The target is a toxin-antitoxin system protein from Mycobacteriales.

Target sequence: MAGRPHKGDRALIQTRPFDEVLHLVIGRQHAAGIKELSPYLADVLAIHVGREDLVAELGQRQSLPLDQDTDDLLAPYPGRRTLVQTRPHREVWTAVHERQKSAGVSSVSQYVADVLAMHVGREDLVVELGRKEGLPLAM

Starting binder sequence: SEAAKRELIKKGLKEFGAGFMDVLRLDPDKGEKYQNEFYEAKLKHARKFKAEAEKAKSLEEVEKAFNKEAGEFKKALDEIKNR

The predicted pose of the binder on its target:
Amino acid sequence: MAGRPHKGDRALIQTRPFDEVLHLVIGRQHAAGIKELSPYLADVLAIHVGREDLVAELGQRQSLPLDQDTDDLLAPYPGRRTLVQTRPHREVWTAVHERQKSAGVSSVSQYVADVLAMHVGREDLVVELGRKEGLPLAM
Amino acid sequence: SEAAKRELIKKGLKEFGAGFMDVLRLDPDKGEKYQNEFYEAKLKHARKFKAEAEKAKSLEEVEKAFNKEAGEFKKALDEIKNR
Repeated sequence: MAGRPHKGDRALIQTRPFDEVLHLVIGRQHAAGIKELSPYLADVLAIHVGREDLVAELGQRQSLPLDQDTDDLLAPYPGRRTLVQTRPHREVWTAVHERQKSAGVSSVSQYVADVLAMHVGREDLVVELGRKEGLPLAM
Repeated sequence: SEAAKRELIKKGLKEFGAGFMDVLRLDPDKGEKYQNEFYEAKLKHARKFKAEAEKAKSLEEVEKAFNKEAGEFKKALDEIKNR
């Protein structure tokens, strides 16, 4: 049996999304009624890899209307990245690493940053994910 | 002109977004612990700035509204950090 929720069943992912992406992610977190970024990111990743059964908070709180127009007006200046971290369930962590390698993205950090850009509708800020050029990346 | 005023308001609004992100980046422990309060302070003071700035009749009035609300935003962030 797995230990307590804070031991042995979760693993760390760090990522550096652009501030322009991260502020929108946090707006969605706030609208979802989730108090902390790390659990929100873990739930987003769980859904991303098809493990909705491992979602802890997302969809389980009374949501607020998403005011993305206001968030867009408050977009920070471009180009800066901010380090954030999350501790998804180990099975989600593993699936994210497998998808990163399969997609040929250079790091898990960049893979998750690209997923978050897509999550908030900023595909123009995706750096590596979804590119179909060049040599096979699994080699 | 109205175009110049609109652009100055947009630039001022970006500073509230940047200030929020700076707290998360520069003080990650407090940024994580009090994130919702920092986020709500951002919305509160940015909205007050926008409302005042839209009624302004000169670029100078927009700048005064910005300096006032940006100062209040900084005070709110500092108060939250010092809990």

All structures and outcomes described here are computed predictions, and none has been measured in an experiment.

The first candidate carries Tyr39→Ala in helix 2 of the binder, where the tyrosine lies against target Ile26, Gly27 and His30 and hydrogen bonds to Asp71. With this substitution, the binder's predicted hold on the target loosens greatly. No reliable bound arrangement emerges, probably because a methyl group replaces neither the broad ring nor its hydroxyl. The starting design remains the parent, the best design so far and the basis of the next candidate.

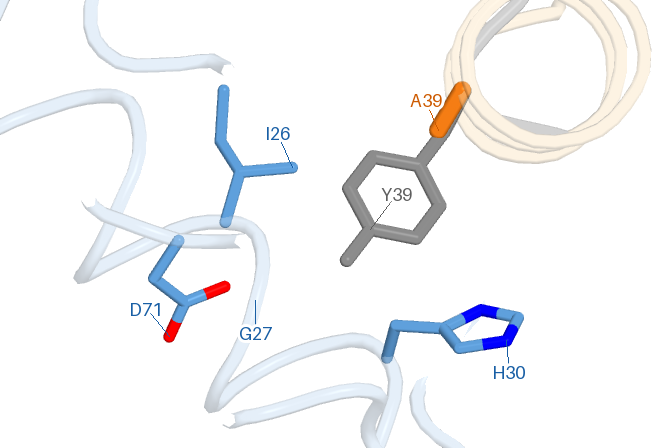
Tyr39→Ala is shown with the old side chain in gray, the new one in orange, and target Ile26, Gly27, His30 and Asp71 in blue. In every panel, a dashed line is a polar contact in that particular model; some don't hold up in repeat predictions, and the text doesn't count them.

Lys14→Arg changes a helix 1 residue that rests against target Tyr77. This candidate roughly matches the parent in predicted binding. Arginine keeps that contact and adds hydrogen bonds to the backbone of target Ala75 and Pro76, which may do little more than replace bonds to water. Lysine stays.

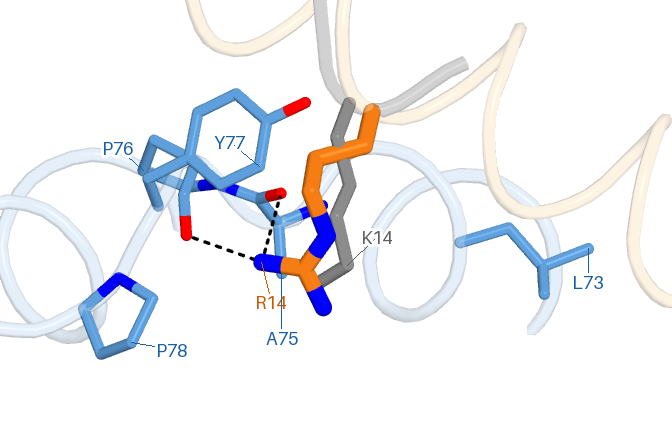
Lys14→Arg is shown with target Leu73, Ala75, Pro76, Tyr77 and Pro78.

Ala18→Ser adds a hydroxyl one turn along helix 1, where alanine has no stable contact with the target. The change seems to help predicted binding a great deal. Serine fits against target Pro76 and Tyr77 and hydrogen bonds to the Tyr77 backbone, while binder Lys14, Glu15 and Arg25 gain packing against target Pro76, Tyr77 and Thr82, respectively. A short polar side chain may secure this target loop at little cost in flexibility. This candidate becomes the parent.

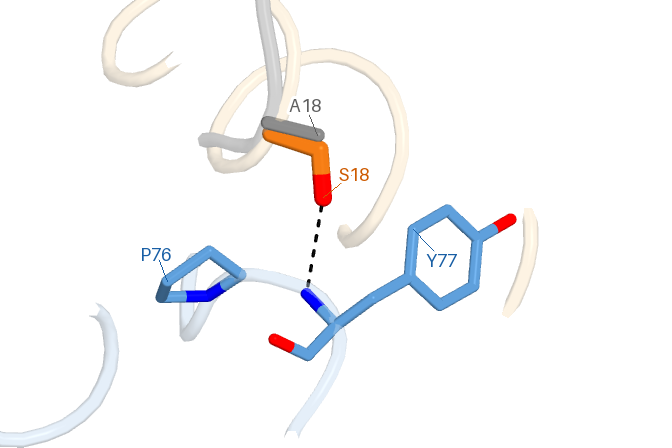
Ala18→Ser is shown with target Pro76 and Tyr77.

Arg25→Ile replaces a helix 1 residue that forms a salt bridge with target Asp19 and touches Thr82, but also lies near the like charge of Arg80. Carrying isoleucine, the binder is severely impaired in predicted binding relative to the parent. The new side chain contacts target Arg80 and Thr82 but cannot pair with Asp19. The salt bridge appears to be worth more than relief from repulsion, and arginine is retained.

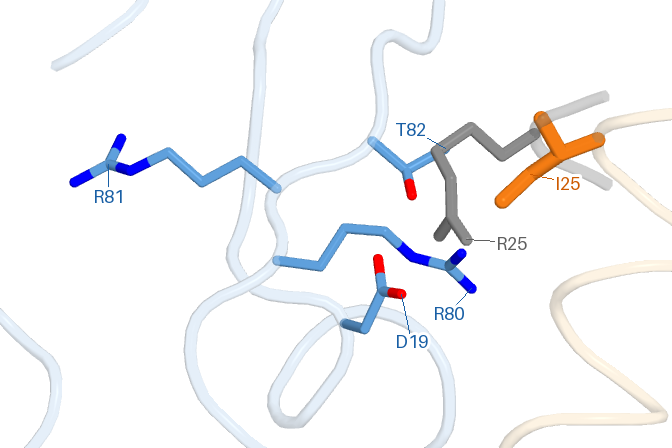
Arg25→Ile is shown with target Asp19, Arg80, Arg81 and Thr82.

Gly17→Val puts a branched side chain where the glycine of helix 1 only grazes target Leu74 and Pro76. The variant is dropped, as it is predicted to bind less well. Valine reaches target His23, Leu73 and Ala75, but the binder shifts: its Leu13 leaves target Leu74, and its Lys14 loses packing against target Pro76 and Tyr77. The space is probably too tight for valine, so new contacts come at the expense of existing ones.

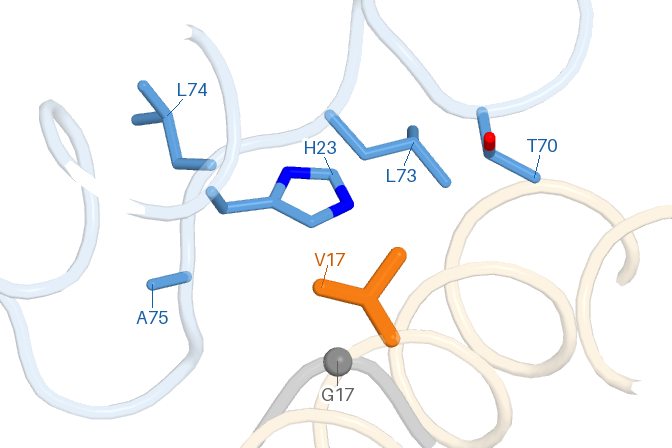
Gly17→Val is shown with target His23, Thr70, Leu73, Leu74 and Ala75.

Lys14→Leu removes the charge from a side chain that now lies along target Pro76 and Tyr77. With leucine, the modelled hold loosens, and the parent stands. Of those contacts, only Tyr77 remains. Since arginine is tolerated here, the target loop may prefer a long, flexible, positively charged neighbor.

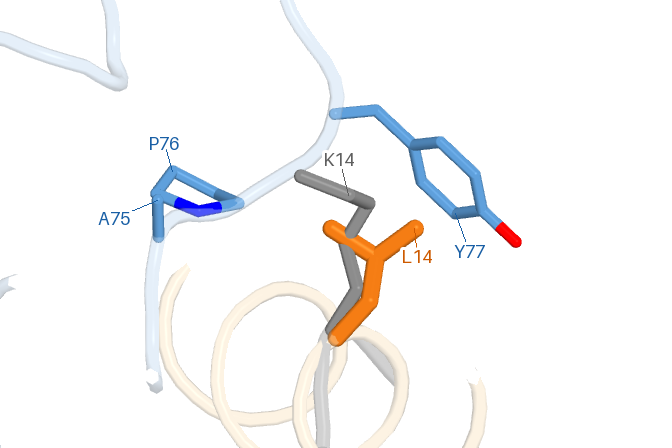
Lys14→Leu is shown with target Ala75, Pro76 and Tyr77.

Arg47→Lys exchanges one positive residue for another in helix 2, at a salt bridge with target Asp67. This candidate outperforms the parent in predicted binding and takes its place. Lysine preserves the bridge and also settles against target Thr70, suggesting that its slimmer tip fits here better than arginine's wide guanidinium group.

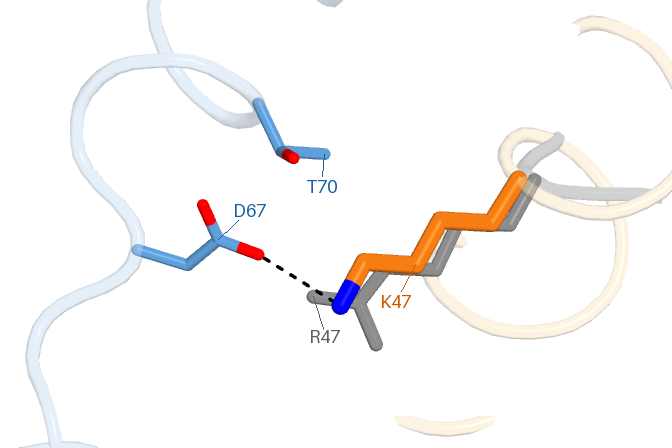
Arg47→Lys is shown with target Asp67 and Thr70.

Ser18→Val replaces the serine that touches target Pro76 and Tyr77 and bonds to the latter's backbone. The change seems to hurt predicted binding and is set aside. Valine preserves the packing but cannot make the hydrogen bond, which suggests that contact alone does not account for serine's value.

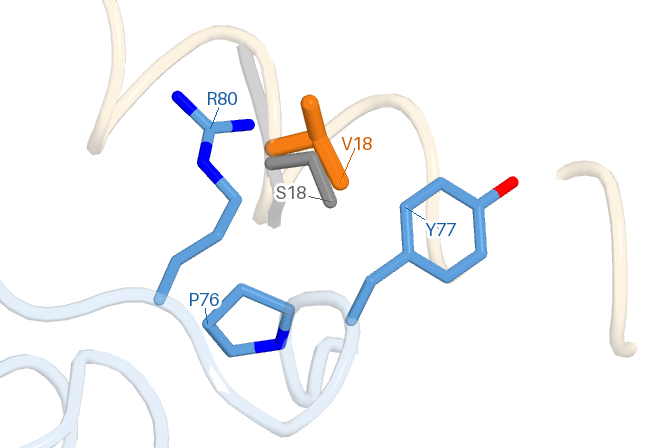
Ser18→Val is shown with target Pro76, Tyr77 and Arg80.

The next candidate combines Leu13→Val in helix 1 with Asn36→Asp and Lys42→Trp in helix 2. Binder Leu13 and Lys42 both touch target Leu74, while Asn36 only brushes target Gln29, His30 and Lys35. Carrying all three, the binder is greatly impaired in predicted binding, and none is kept. Val13 meets target Leu73 instead, Asp36 hydrogen bonds to target His30 and pairs with Lys35, and Trp42 covers target His23 and Leu74. However, binder Ser18 loses its packing on the target loop, and binder Tyr39 loses its hydrogen bond to target Asp71. These losses may outweigh the gains, though no single substitution can be blamed.

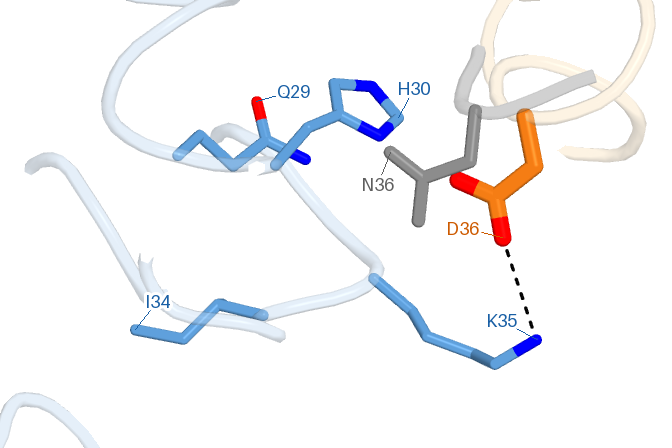
Asn36→Asp is shown with target Gln29, His30, Ile34 and Lys35.

Lys14→Arg returns on the current parent, whose lysine touches target Pro76 and Tyr77 and bonds to the Ala75 backbone. The variant brings no clear predicted gain or loss and is not adopted. Arginine keeps the packing without the hydrogen bond, so that bond probably contributes little.

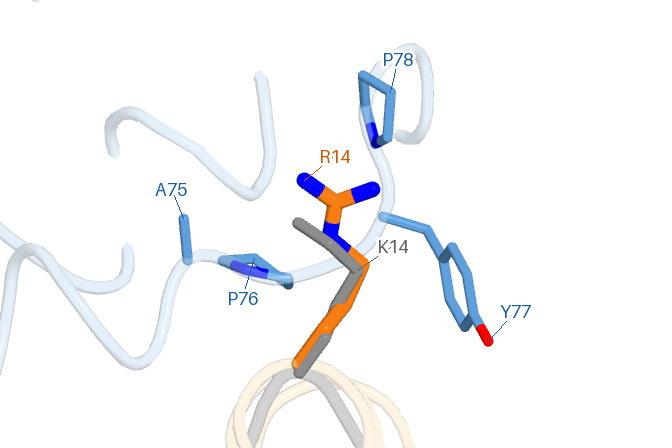
Lys14→Arg is shown with target Ala75, Pro76, Tyr77 and Pro78.

Leu24→Asn, Lys42→Arg and Lys47→Arg come together. Leu24, in helix 1, skims target Ile26; Lys42 rests on target Leu74; and Lys47 engages target Asp67 and Thr70. With these substitutions, the predicted hold loosens sharply, and the parent stands. Asn24 makes only glancing contact, Arg42 adds a salt bridge to target Asp71, and Arg47 keeps target Asp67 but loses Thr70. Undoing the earlier gain at position 47 probably contributes, but the contacts do not explain the size of the drop.

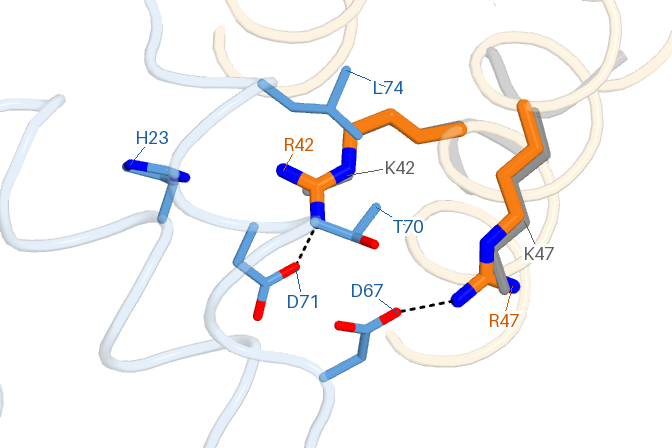
Lys42→Arg and Lys47→Arg are shown with target His23, Asp67, Thr70, Asp71 and Leu74.

Ser18→Phe puts an aromatic ring in place of the hydroxyl beside target Pro76 and Tyr77. This candidate falls far short of the parent in predicted binding and is discarded. The ring touches both residues but offers no hydrogen bond. Binder Glu15 also loses target Tyr77, and binder Arg25 its bridge to target Asp19, suggesting that the bulk disturbs neighbors along the helix.

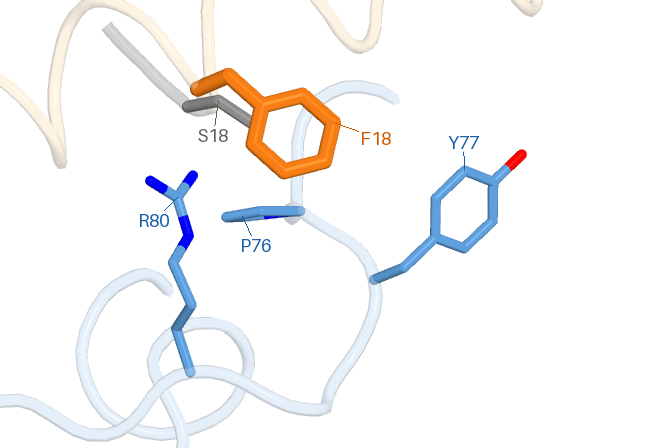
Ser18→Phe is shown with target Pro76, Tyr77 and Arg80.

Arg25→Asn shortens and neutralizes the side chain that pairs with target Asp19 and hydrogen bonds to Thr82. The change seems to hurt predicted binding badly, leaving no dependable placement of the binder. As with isoleucine, the likely cause is the loss of reach and positive charge. Arginine stays.

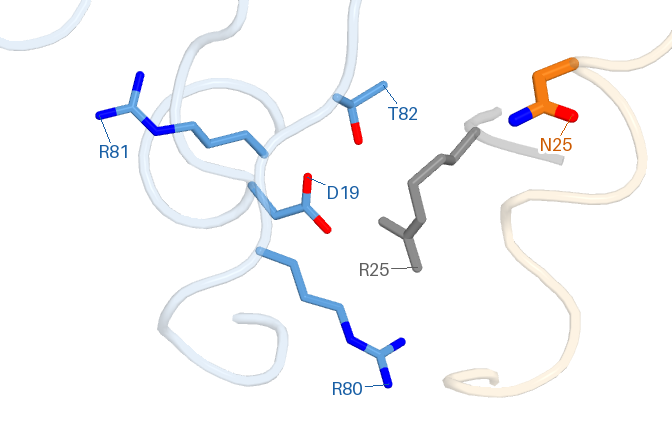
Arg25→Asn, laid onto the parent's pose, is shown with target Asp19, Arg80, Arg81 and Thr82.

Ser18→Gly removes the side chain lying against target Pro76 and Tyr77. The variant is dropped, with much weaker binding predicted. Glycine scarcely reaches Pro76, the hydrogen bond disappears, and binder Glu15 loses its contacts with target Tyr77. Glycine's flexibility may also make the helix less stable.

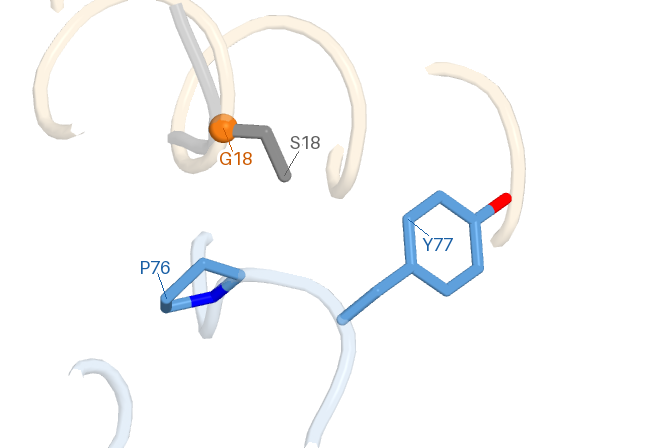
Ser18→Gly is shown with target Pro76 and Tyr77.

Another candidate joins Ser18→Glu, Asp22→Glu and Gln35→Met. In helix 1, Ser18 bonds to the target Tyr77 backbone and Asp22 pairs with target Arg80; in helix 2, Gln35 touches target Ile26 and bonds to Gln29. With all three, the predicted hold is essentially unchanged, and the parent is retained. Glu18 keeps serine's contacts and takes over the salt bridge, which Glu22 gives up. Met35 trades the hydrogen bond for contact with target Leu37. Gains and losses may cancel.

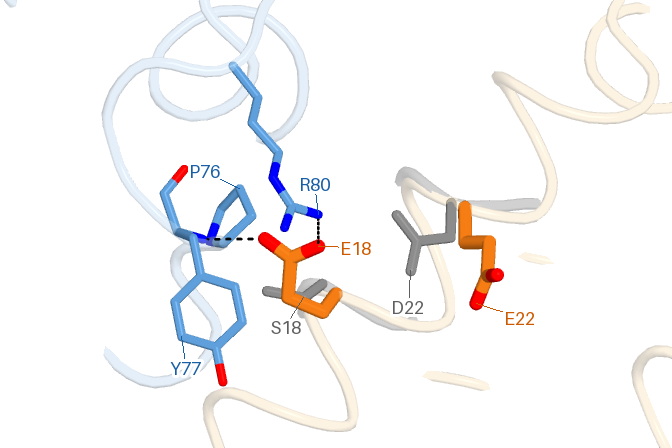
Ser18→Glu and Asp22→Glu are shown with target Pro76, Tyr77 and Arg80.

Gly17→Ala, Glu32→Gln and Gln35→Ser are combined next. Gly17 grazes target Leu74 and Pro76, Glu32 in helix 2 has no lasting partner, and Gln35 contacts target Ile26 and Gln29. This candidate outperforms the parent in predicted binding and replaces it. Ala17 rests on target Leu74. Gln32 lies against target Leu37 and Val84, makes a backbone-to-backbone hydrogen bond with Leu37, and bonds to the Gln85 backbone. Ser35 keeps the old contacts and adds a bond to the target Leu37 backbone. Meanwhile, binder Glu15 loses target Tyr77, and binder Ser18 loses target Pro76. A neutral residue at 32 and a shorter one at 35 may let helix 2 sit closer, while alanine may fit where valine is too large, but the credit belongs to the set.

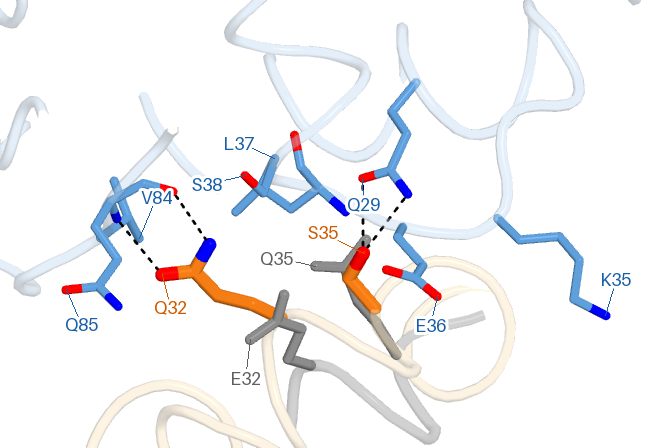
Gln35→Ser and Glu32→Gln are shown with target Gln29, Lys35, Glu36, Leu37, Ser38, Val84 and Gln85.

Met21→Glu introduces a charge where the methionine of helix 1 lies against target Asp19, Leu22 and Pro76. The change seems to hurt predicted binding severely and is rejected. Glutamate retains only the Asp19 contact, and binder Phe20, Leu24 and Arg25 also lose some packing. Lost hydrophobic contact and repulsion between the two acids are the likely causes.

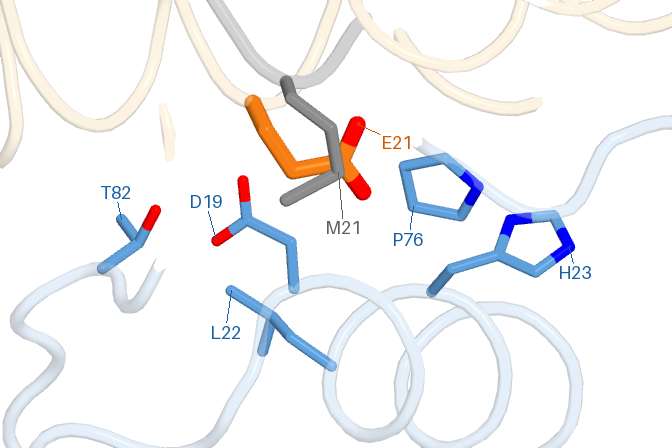
Met21→Glu is shown with target Asp19, Leu22, His23, Pro76 and Thr82.

The best design carries Gly17→Ala, Ala18→Ser, Glu32→Gln, Gln35→Ser and Arg47→Lys. It is predicted to bind far better than the starting design, through a confidently modelled interface.

Final binder sequence: SEAAKRELIKKGLKEFASGFMDVLRLDPDKGQKYSNEFYEAKLKHAKKFKAEAEKAKSLEEVEKAFNKEAGEFKKALDEIKNR

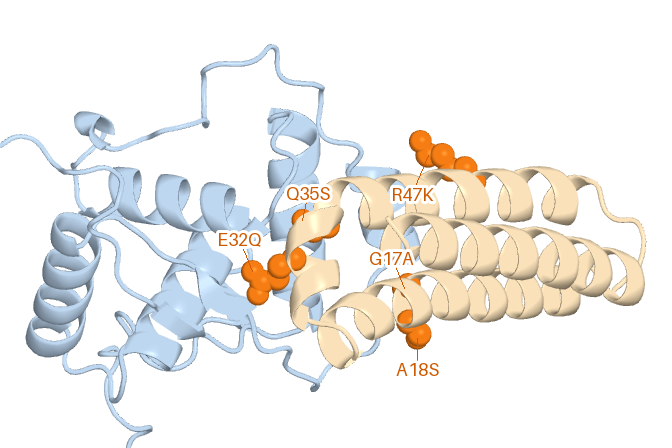
The final complex is shown with the target in pale blue, the binder in pale orange, and the substituted side chains as orange spheres.

Against this target, the predictions favor tyrosine at binder position 39 to cover target Ile26, Gly27 and His30 and bond to Asp71; a hydrophobic side chain at 21 against target Leu22 and Pro76; and a long, positive one at 25 to reach target Asp19. Serine is the best single substitution tried at 18, although it is no longer among the final design's steady contacts. Lysine is preferred to arginine at 47, while either serves at 14. Binder Ala17, Gln32 and Ser35 are favored as a group, adding close packing and hydrogen bonds to the target backbone.

The predictions disfavor alanine at 39, an acid at 21, loss of the positive side chains at 14 and 25, valine at 17, and glycine or nonpolar residues at 18. They also suggest that a new salt bridge is little help when established contacts are lost elsewhere.